# Side-chain changes in a minibinder against a Methanobrevibacter HIRAN domain

This site on a HIRAN domain-containing protein from Methanobrevibacter poses a mixed chemical problem. Tyrosines, a tryptophan and prolines share the surface with charged and polar groups, so a binder must cover nonpolar patches without stranding charges away from water. All structures and outcomes here come from computer predictions judged at the interface, not from measurement.

Target sequence: MANIEKIPTEIGKYIGYIHNGGEVEPFISDIYLISLPVAGLHYYIDDDFLDNVKRDDQLKFYREKNNPRDEHAILVRYDGVKVGYIPRNSNKILSNLMDGGKEIYGIVSNVSDYGAYKTIWFKVFLRE

Starting binder, 78 residues: MTIEEYLEQFKEYLAELEKFEGNPEAEPAIKFIKHVIKGFEELIEKGDESKAEEFEFVQEDDAEDAYEALEELREAAQ

The predicted pose of the binder on its target:
């Protein structure tokens, strides 16, 4: 049994295989963390833009450390366009991960179609 | 805060933002909060708890965005 692999402590897991050439290379799979909607979407984009957003498209996150109104702010971009933020009620742990050097990203689940109020739902993954 | 209490707060913010009507920098904020109000009114009318989750996740953020836009307009008017 290999005993120098990293063992995941979260819902994700490492699948380690010790390479018999003297090097340990853990297999790291992306870890699902949470599903969230984009906050503030209607301030930044209109409904025409939302027609471009498809299931499984990637969202990128940018830590906004200089935001004077939310020290944990995480900006969300789709195809280089700002579409909003990760909701305040859910951003503290995610911002701490990013500040600790971890990479996280989003994958679109769906665009909600509820009358005039729409947003993008996405899954957050940790890349380690 | 309840959805109805947030709706009341959004309407108060709209009334304050409309005092800046005619200022082109106020238009995006006015359009935004009208959109939010319409969404909340539709949610309340339909009474669909399964759809309330989307609003509950983001309603505090929407309120903060409206307040921040209003504050910026007040500062610019000084």
């Amino acid at each position: 049994m290999a005993n120098i692999e990293k063992i995941p402590t979260e819902i994700g897991k490492y699948i380690g295989y010790i390479h018999n050439g003297g090097e340990v290379e853990p297999f790291i799979s992306d870890i699902y963390l949470i599903s969230l909607p984009v906050a503030g979407l209607h301030y930044y984009i209109d409904d025409d833009f939302l027609d471009n957003v498809k299931r499984d498209d990637q969202l990128k996150f940018y830590r906004e450390k200089n935001n004077p109104r939310d020290e944990h702010a995480i900006l969300v971009r789709y195809d280089g366009v700002k579409v909003g933020y990760i909701p305040r009620n859910s951003n503290k742990i995610l911002s701490n991960l990013m500040d600790g050097g971890k990479e996280i990203y989003g994958i679109v689940s769906n665009v909600s179609d509820y009358g005039a109020y729409k947003t993008i739902w996405f899954k957050v993954f940790l890349r380690e | 805060m309840t959805i109805e209490e947030y709706l009341e707060q959004f309407k108060e913010y709209l009334a304050e933002l409309e005092k800046f009507e005619g200022n082109p920098e106020a238009e995006p904020a006015i359009k935004f909060i009208k959109h939010v109000i319409k969404g909340f009114e539709e949610l309340i009318e339909k009474g669909d708890e399964s759809k309330a989750e989307e609003f509950e996740f983001v309603q505090e953020d929407d309120a903060e965005d409206a307040y921040e836009a209003l504050e910026e307009l007040r500062e610019a008017a000084q």

The binder meets the target through helices 2 and 3. Each variant is made from, and compared with, the parent sequence, meaning the best design so far. Mutations are carried forward only where stated.

## 1. Gly39 to Glu

Binder Gly39, in helix 2, grazes target Tyr114 and Tyr117. With Glu here, predicted affinity falls sharply. The model finds no reliable complex, probably because a charged side chain cannot fit where the helix lies so close to the target.

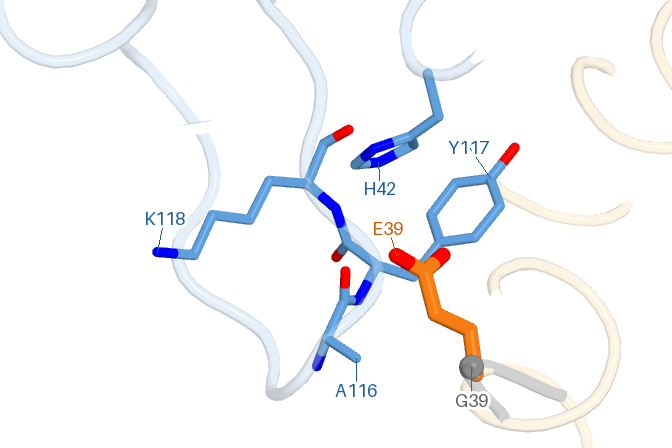
Gly39 (gray) to Glu (orange), laid onto the parent's pose, with target His42, Ala116, Tyr117 and Lys118 in blue. These views use one predicted model apiece and draw its polar contacts as dashes; the discussion ignores those that don't recur across predictions.

## 2. Lys51 to Tyr

Binder Lys51, in helix 3, rests against target Tyr114. The Tyr variant is a poorer predicted binder. It keeps that contact, but binder Phe55 leaves target Tyr114 and Tyr117, and binder Lys38 leaves target Ala116, suggesting that the ring disturbs the surrounding fit.

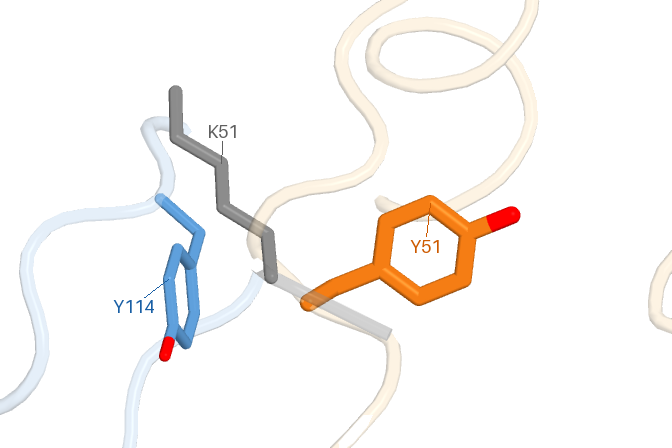
Lys51 to Tyr, beside target Tyr114.

## 3. Pro28 to Val and Lys51 to Val

Valines replace binder Pro28, which brushes target Tyr43 from helix 2, and binder Lys51, against target Tyr114. This variant is much less likely to bind, by the model. Both valines contact their tyrosines, while binder Glu68 loses its salt bridge to target Arg69. These changes hardly explain so large a drop, and neither mutation can be blamed alone.

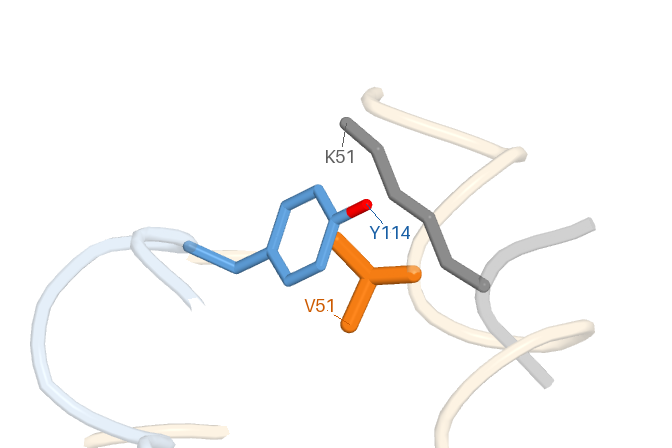
Lys51 to Val, beside target Tyr114.

## 4. Glu68 to Asp

Binder Glu68, in helix 3, forms salt bridges with target Arg69 and Arg88. Shortening it to Asp is predicted to be harmless, though no improvement. Asp scarcely reaches Arg69 and makes neither bridge, so these pairings appear to contribute little.

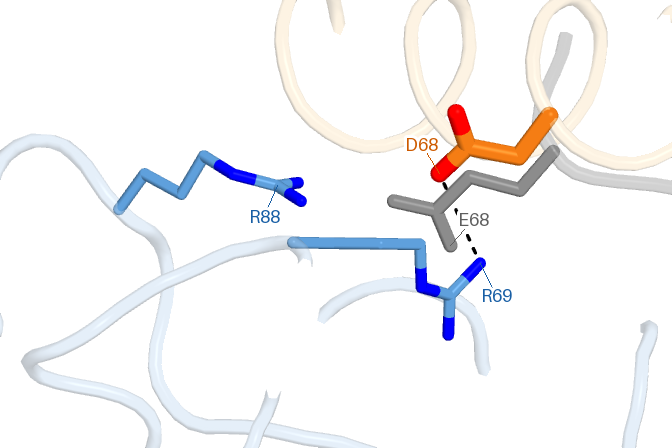
Glu68 to Asp, with target Arg69 and Arg88.

## 5. Phe57 to Gly

Binder Phe57, in helix 3, lies against target Leu36, Pro37 and Trp121, and its backbone hydrogen-bonds to target Asn89. Mutation to Gly is predicted to diminish binding. Gly only skims target Pro87 and Asn89, and binder Glu54 loses its hydrogen bond to Trp121. Uncovering the nonpolar patch is the likely cost.

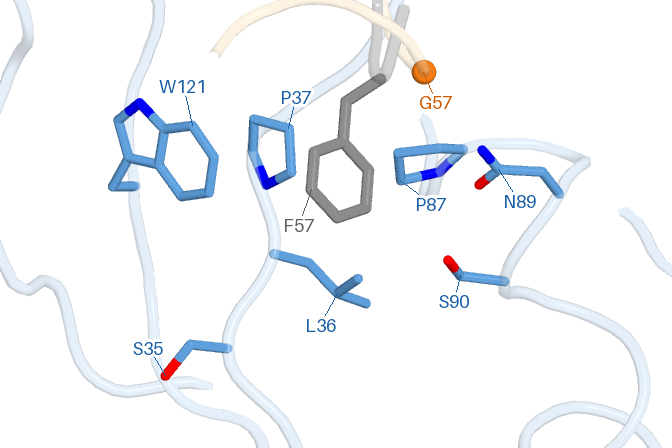
Phe57 to Gly, with target Leu36, Pro37, Asn89 and Trp121.

## 6. Asp62 to Lys

Binder Asp62, in helix 3, hydrogen-bonds to target Tyr117. Lys makes a far poorer predicted binder, with no dependable placement on the target. The longer, positive side chain cannot accept a hydrogen bond from the tyrosine hydroxyl, which may account for the loss.

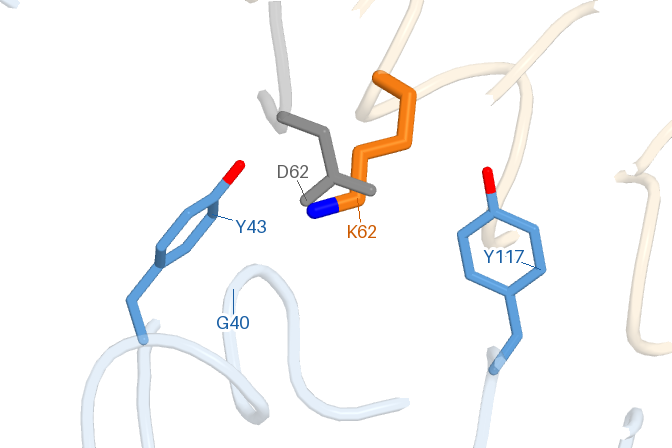
Asp62 to Lys, with target Gly40, Tyr43 and Tyr117.

## 7. Lys46 to Arg

Binder Lys46, in helix 2, leans on target Tyr114. With Arg, predicted affinity is essentially unchanged, and the parent sequence stays. Arg only grazes target Asp113 and Gly115, suggesting that the original contact is dispensable.

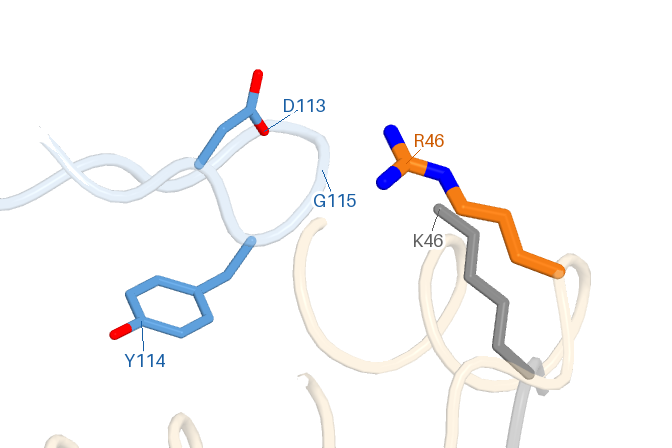
Lys46 to Arg, with target Asp113, Tyr114 and Gly115.

## 8. Phe57 to Pro

Pro replaces the binder ring that covers target Leu36, Pro37 and Trp121. The mutation is predicted to be very harmful, and no convincing complex emerges. Besides removing the ring, proline lacks a backbone NH and probably distorts helix 3.

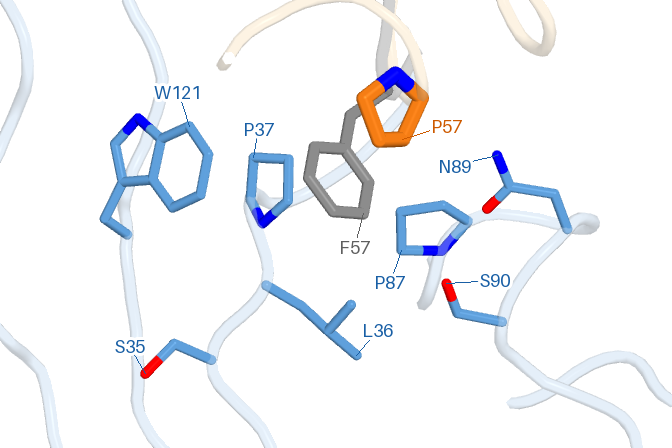
Phe57 to Pro, with target Leu36, Pro37 and Trp121.

## 9. Glu53 to Ile

Binder Glu53, in helix 3, has no consistent contact with the target. The Ile variant is far less likely to bind, by the model, and its position on the target is uncertain. The contacts do not explain this result.

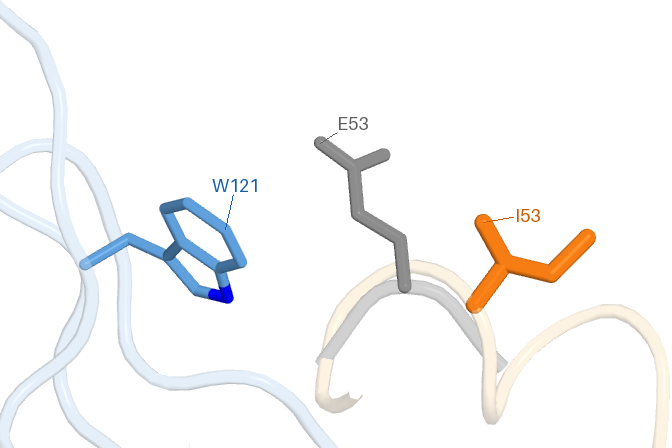
Glu53 to Ile, near target Trp121.

## 10. Glu56 to Met

Binder Glu56, in helix 3, just reaches target Asn89. Met leaves predicted affinity about level and is not retained. It finds no lasting target partner, so this side chain probably matters little to the interface.

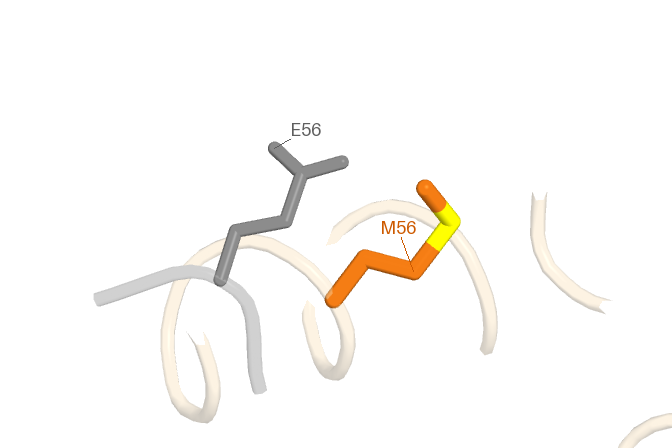
Glu56 to Met, with no target residue close enough to draw.

## 11. Leu43 to Asp and Lys51 to Met

Binder Leu43, in helix 2, and Lys51 both touch target Tyr114. When they become Asp and Met, predicted affinity falls steeply, and the model cannot settle on a complex. A carboxylate against the aromatic ring is a plausible cause, but the two effects are not separated.

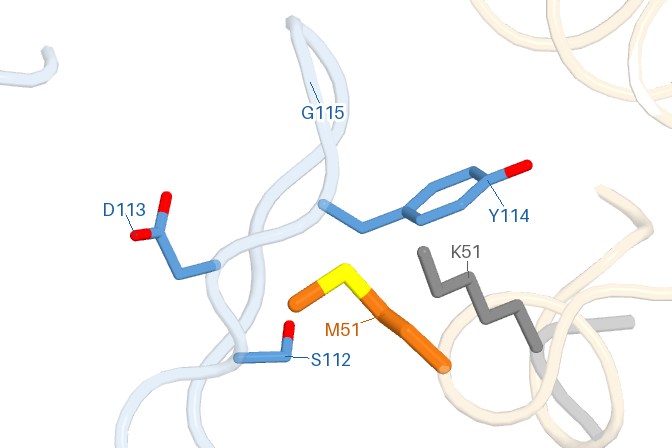
Lys51 to Met, laid onto the parent's pose, with target Ser112, Asp113, Tyr114 and Gly115.

## 12. Ala29 to Tyr and Glu54 to Asn

Binder Ala29, in helix 2, lightly touches target Tyr43, while binder Glu54, in helix 3, hydrogen-bonds to target Ser112 and Trp121. Together, Tyr and Asn are predicted to diminish binding greatly. No reliable arrangement is found. Tyr may crowd the interface, Asn may be too short for those bonds, or both.

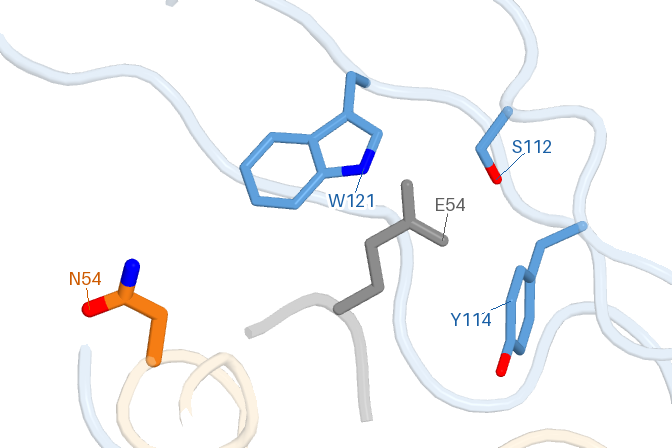
Glu54 to Asn, laid onto the parent's pose, with target Ser112, Tyr114 and Trp121.

## 13. Phe57 to Asp

Asp takes the place of binder Phe57 over target Leu36, Pro37 and Trp121. The mutation is predicted to be harmful. Asp makes no persistent contact, and binder Asp61 and Glu68 lose touch with target Ala39 and Arg69, respectively. A small, charged group presumably suits this nonpolar patch poorly.

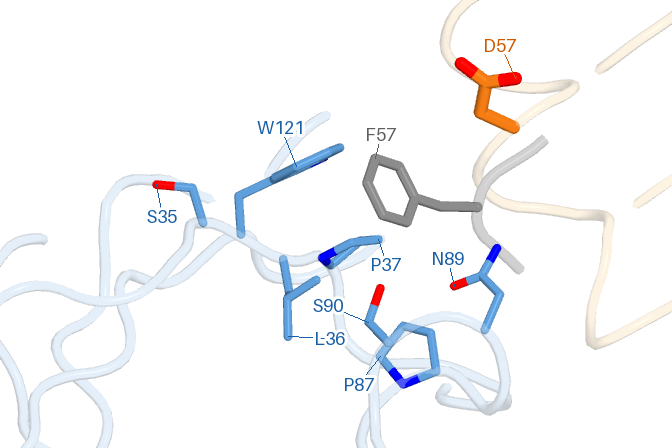
Phe57 to Asp, with target Leu36, Pro37 and Trp121.

## 14. Phe32 to Gly and Phe57 to Glu

Binder Phe32, in helix 2, sits against target His42 and Tyr43, and binder Phe57 covers the patch around target Pro37. With Gly and Glu in their places, the variant is a much poorer predicted binder and has no well-defined binding position. Losing two nonpolar contacts is the likely reason, though each mutation's share is unknown.

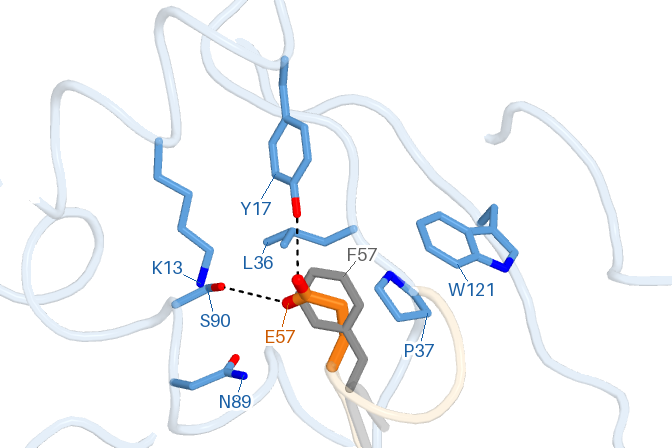
Phe57 to Glu, with target Leu36, Pro37, Asn89 and Trp121.

## 15. His35 to Phe and Phe57 to Asp

Binder His35, in helix 2, hydrogen-bonds to target His42 and the backbone of target Ala116. It becomes Phe, while binder Phe57, on the nonpolar patch, becomes Asp. Predicted affinity falls. Phe35 touches both partners without hydrogen bonds, and Asp57 again finds no steady partner. Since Asp57 alone is unfavorable, the effect of Phe35 is unclear.

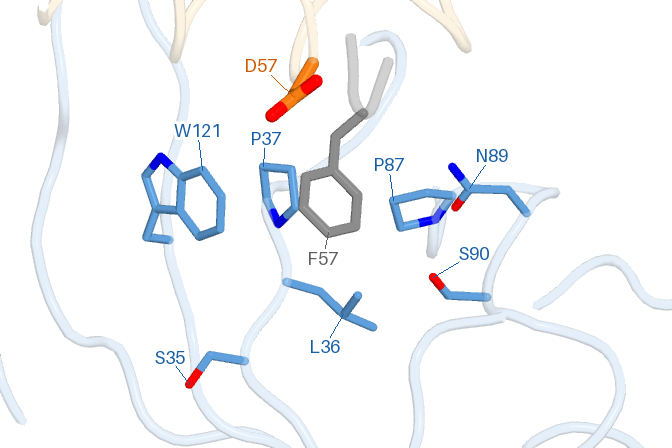
Phe57 to Asp in the double variant, with target Leu36, Pro37 and Trp121.

## 16. Phe32 to Tyr

This mutation adds a hydroxyl to the binder ring lying against target His42 and Tyr43. The variant is less likely to bind, by the model. Both contacts persist and offer no explanation, although the added bulk or polarity may fit poorly.

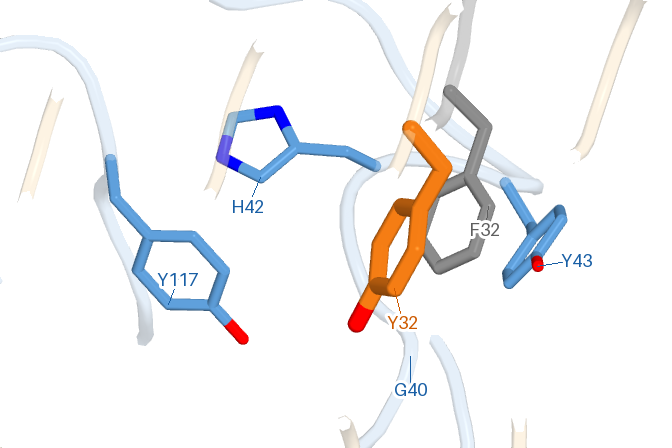
Phe32 to Tyr, with target Gly40, His42, Tyr43 and Tyr117.

## 17. Phe57 to Thr

Thr replaces binder Phe57, which spans target Leu36, Pro37 and Trp121. The change is predicted to be strongly harmful. Only the Pro37 contact survives. Lost coverage alone would not explain why Thr fares worse than Gly or Asp; its branching near the backbone may also strain the helix.

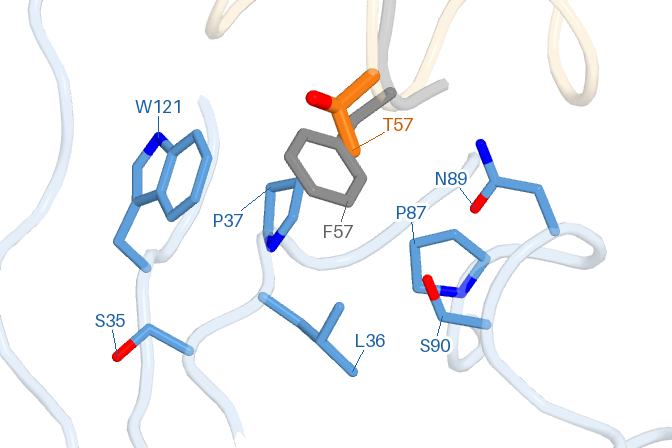
Phe57 to Thr, with target Leu36, Pro37 and Trp121.

## 18. His35 to Lys and Gln59 to Thr

Binder His35 hydrogen-bonds to target His42 and Ala116, whereas binder Gln59, in helix 3, has no regular target contact. Together, Lys and Thr are predicted to boost binding greatly, and this variant becomes the parent sequence.

Lys35 rests on Ala116 without the histidine's hydrogen bonds. Thr59 and binder Asp62 now lie against target Tyr117, and binder Val58 reaches target Trp121. A closer fit around these rings may explain the gain, but neither mutation can be credited alone.

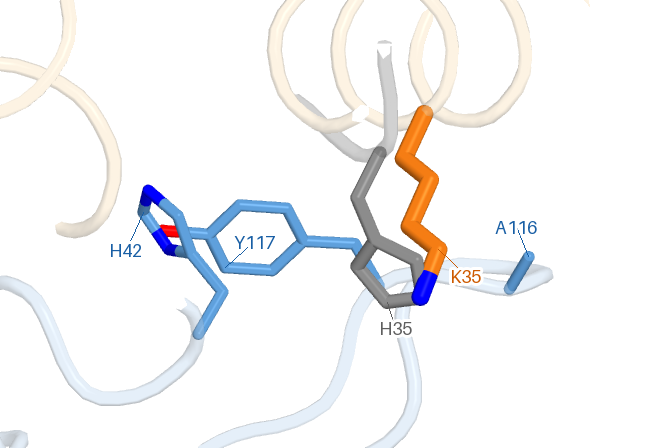
His35 to Lys, with target His42, Ala116 and Tyr117.

## 19. Phe32 to Val

In the new parent sequence, binder Phe32, against target His42 and Tyr43, becomes Val. Predicted affinity rises sharply, and the mutation is kept. Val holds both contacts, while binder Asp65 gains target Tyr43 and binder Val58 gains target Thr119. A compact nonpolar group may let the helices seat better, consistent with the poorer result for the larger Tyr.

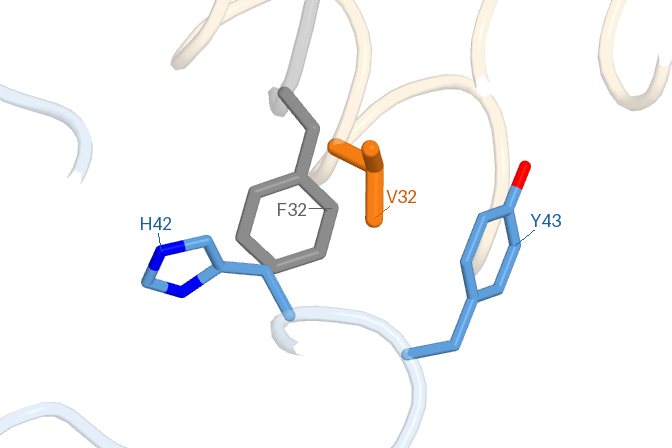
Phe32 to Val, with target His42 and Tyr43.

## The resulting design

The best design overall carries Phe32 to Val, His35 to Lys and Gln59 to Thr. It is a far better predicted binder than the start, with a confidently modelled interface.

Final sequence: MTIEEYLEQFKEYLAELEKFEGNPEAEPAIKVIKKVIKGFEELIEKGDESKAEEFEFVTEDDAEDAYEALEELREAAQ

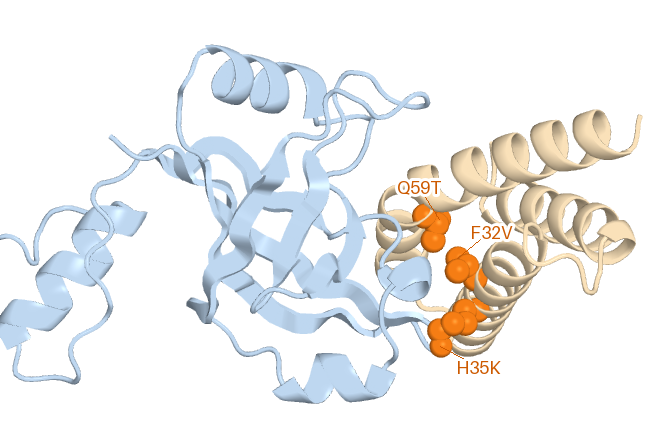
The final complex, with the target pale blue, the binder pale orange and the mutated side chains as orange spheres.

## What this target wants from a binder

The predictions favor nonpolar side chains sized to each patch. At binder position 57, Phe, over target Pro37 and Trp121, outperforms every replacement tried. At binder position 32, the smaller Val is preferred against target His42 and Tyr43. Binder Lys35 and Thr59 are favored as a pair: in the final model, Lys35 forms a salt bridge with target Asp47 and a hydrogen bond to the backbone of target Ala116, while Thr59 touches target Tyr117.

Binder Val36, Leu43, Lys51, Phe55 and Val58 help cover target Tyr114 and Tyr117, and binder Glu54 and Asp62 hydrogen-bond to these tyrosines. Acidic residues along helix 3 meet target Arg69 and Arg88, although the bridges from binder Glu68 seem expendable. Binder positions 46 and 56 also tolerate the changes tried.

In the binder, the predictions disfavor Glu in place of Gly39, Lys at 62, Tyr at 32 or 51, and loss of the ring at 57, especially to Pro or Thr. They also disfavor Ile at 53, so a residue without steady target contacts is not necessarily free to change.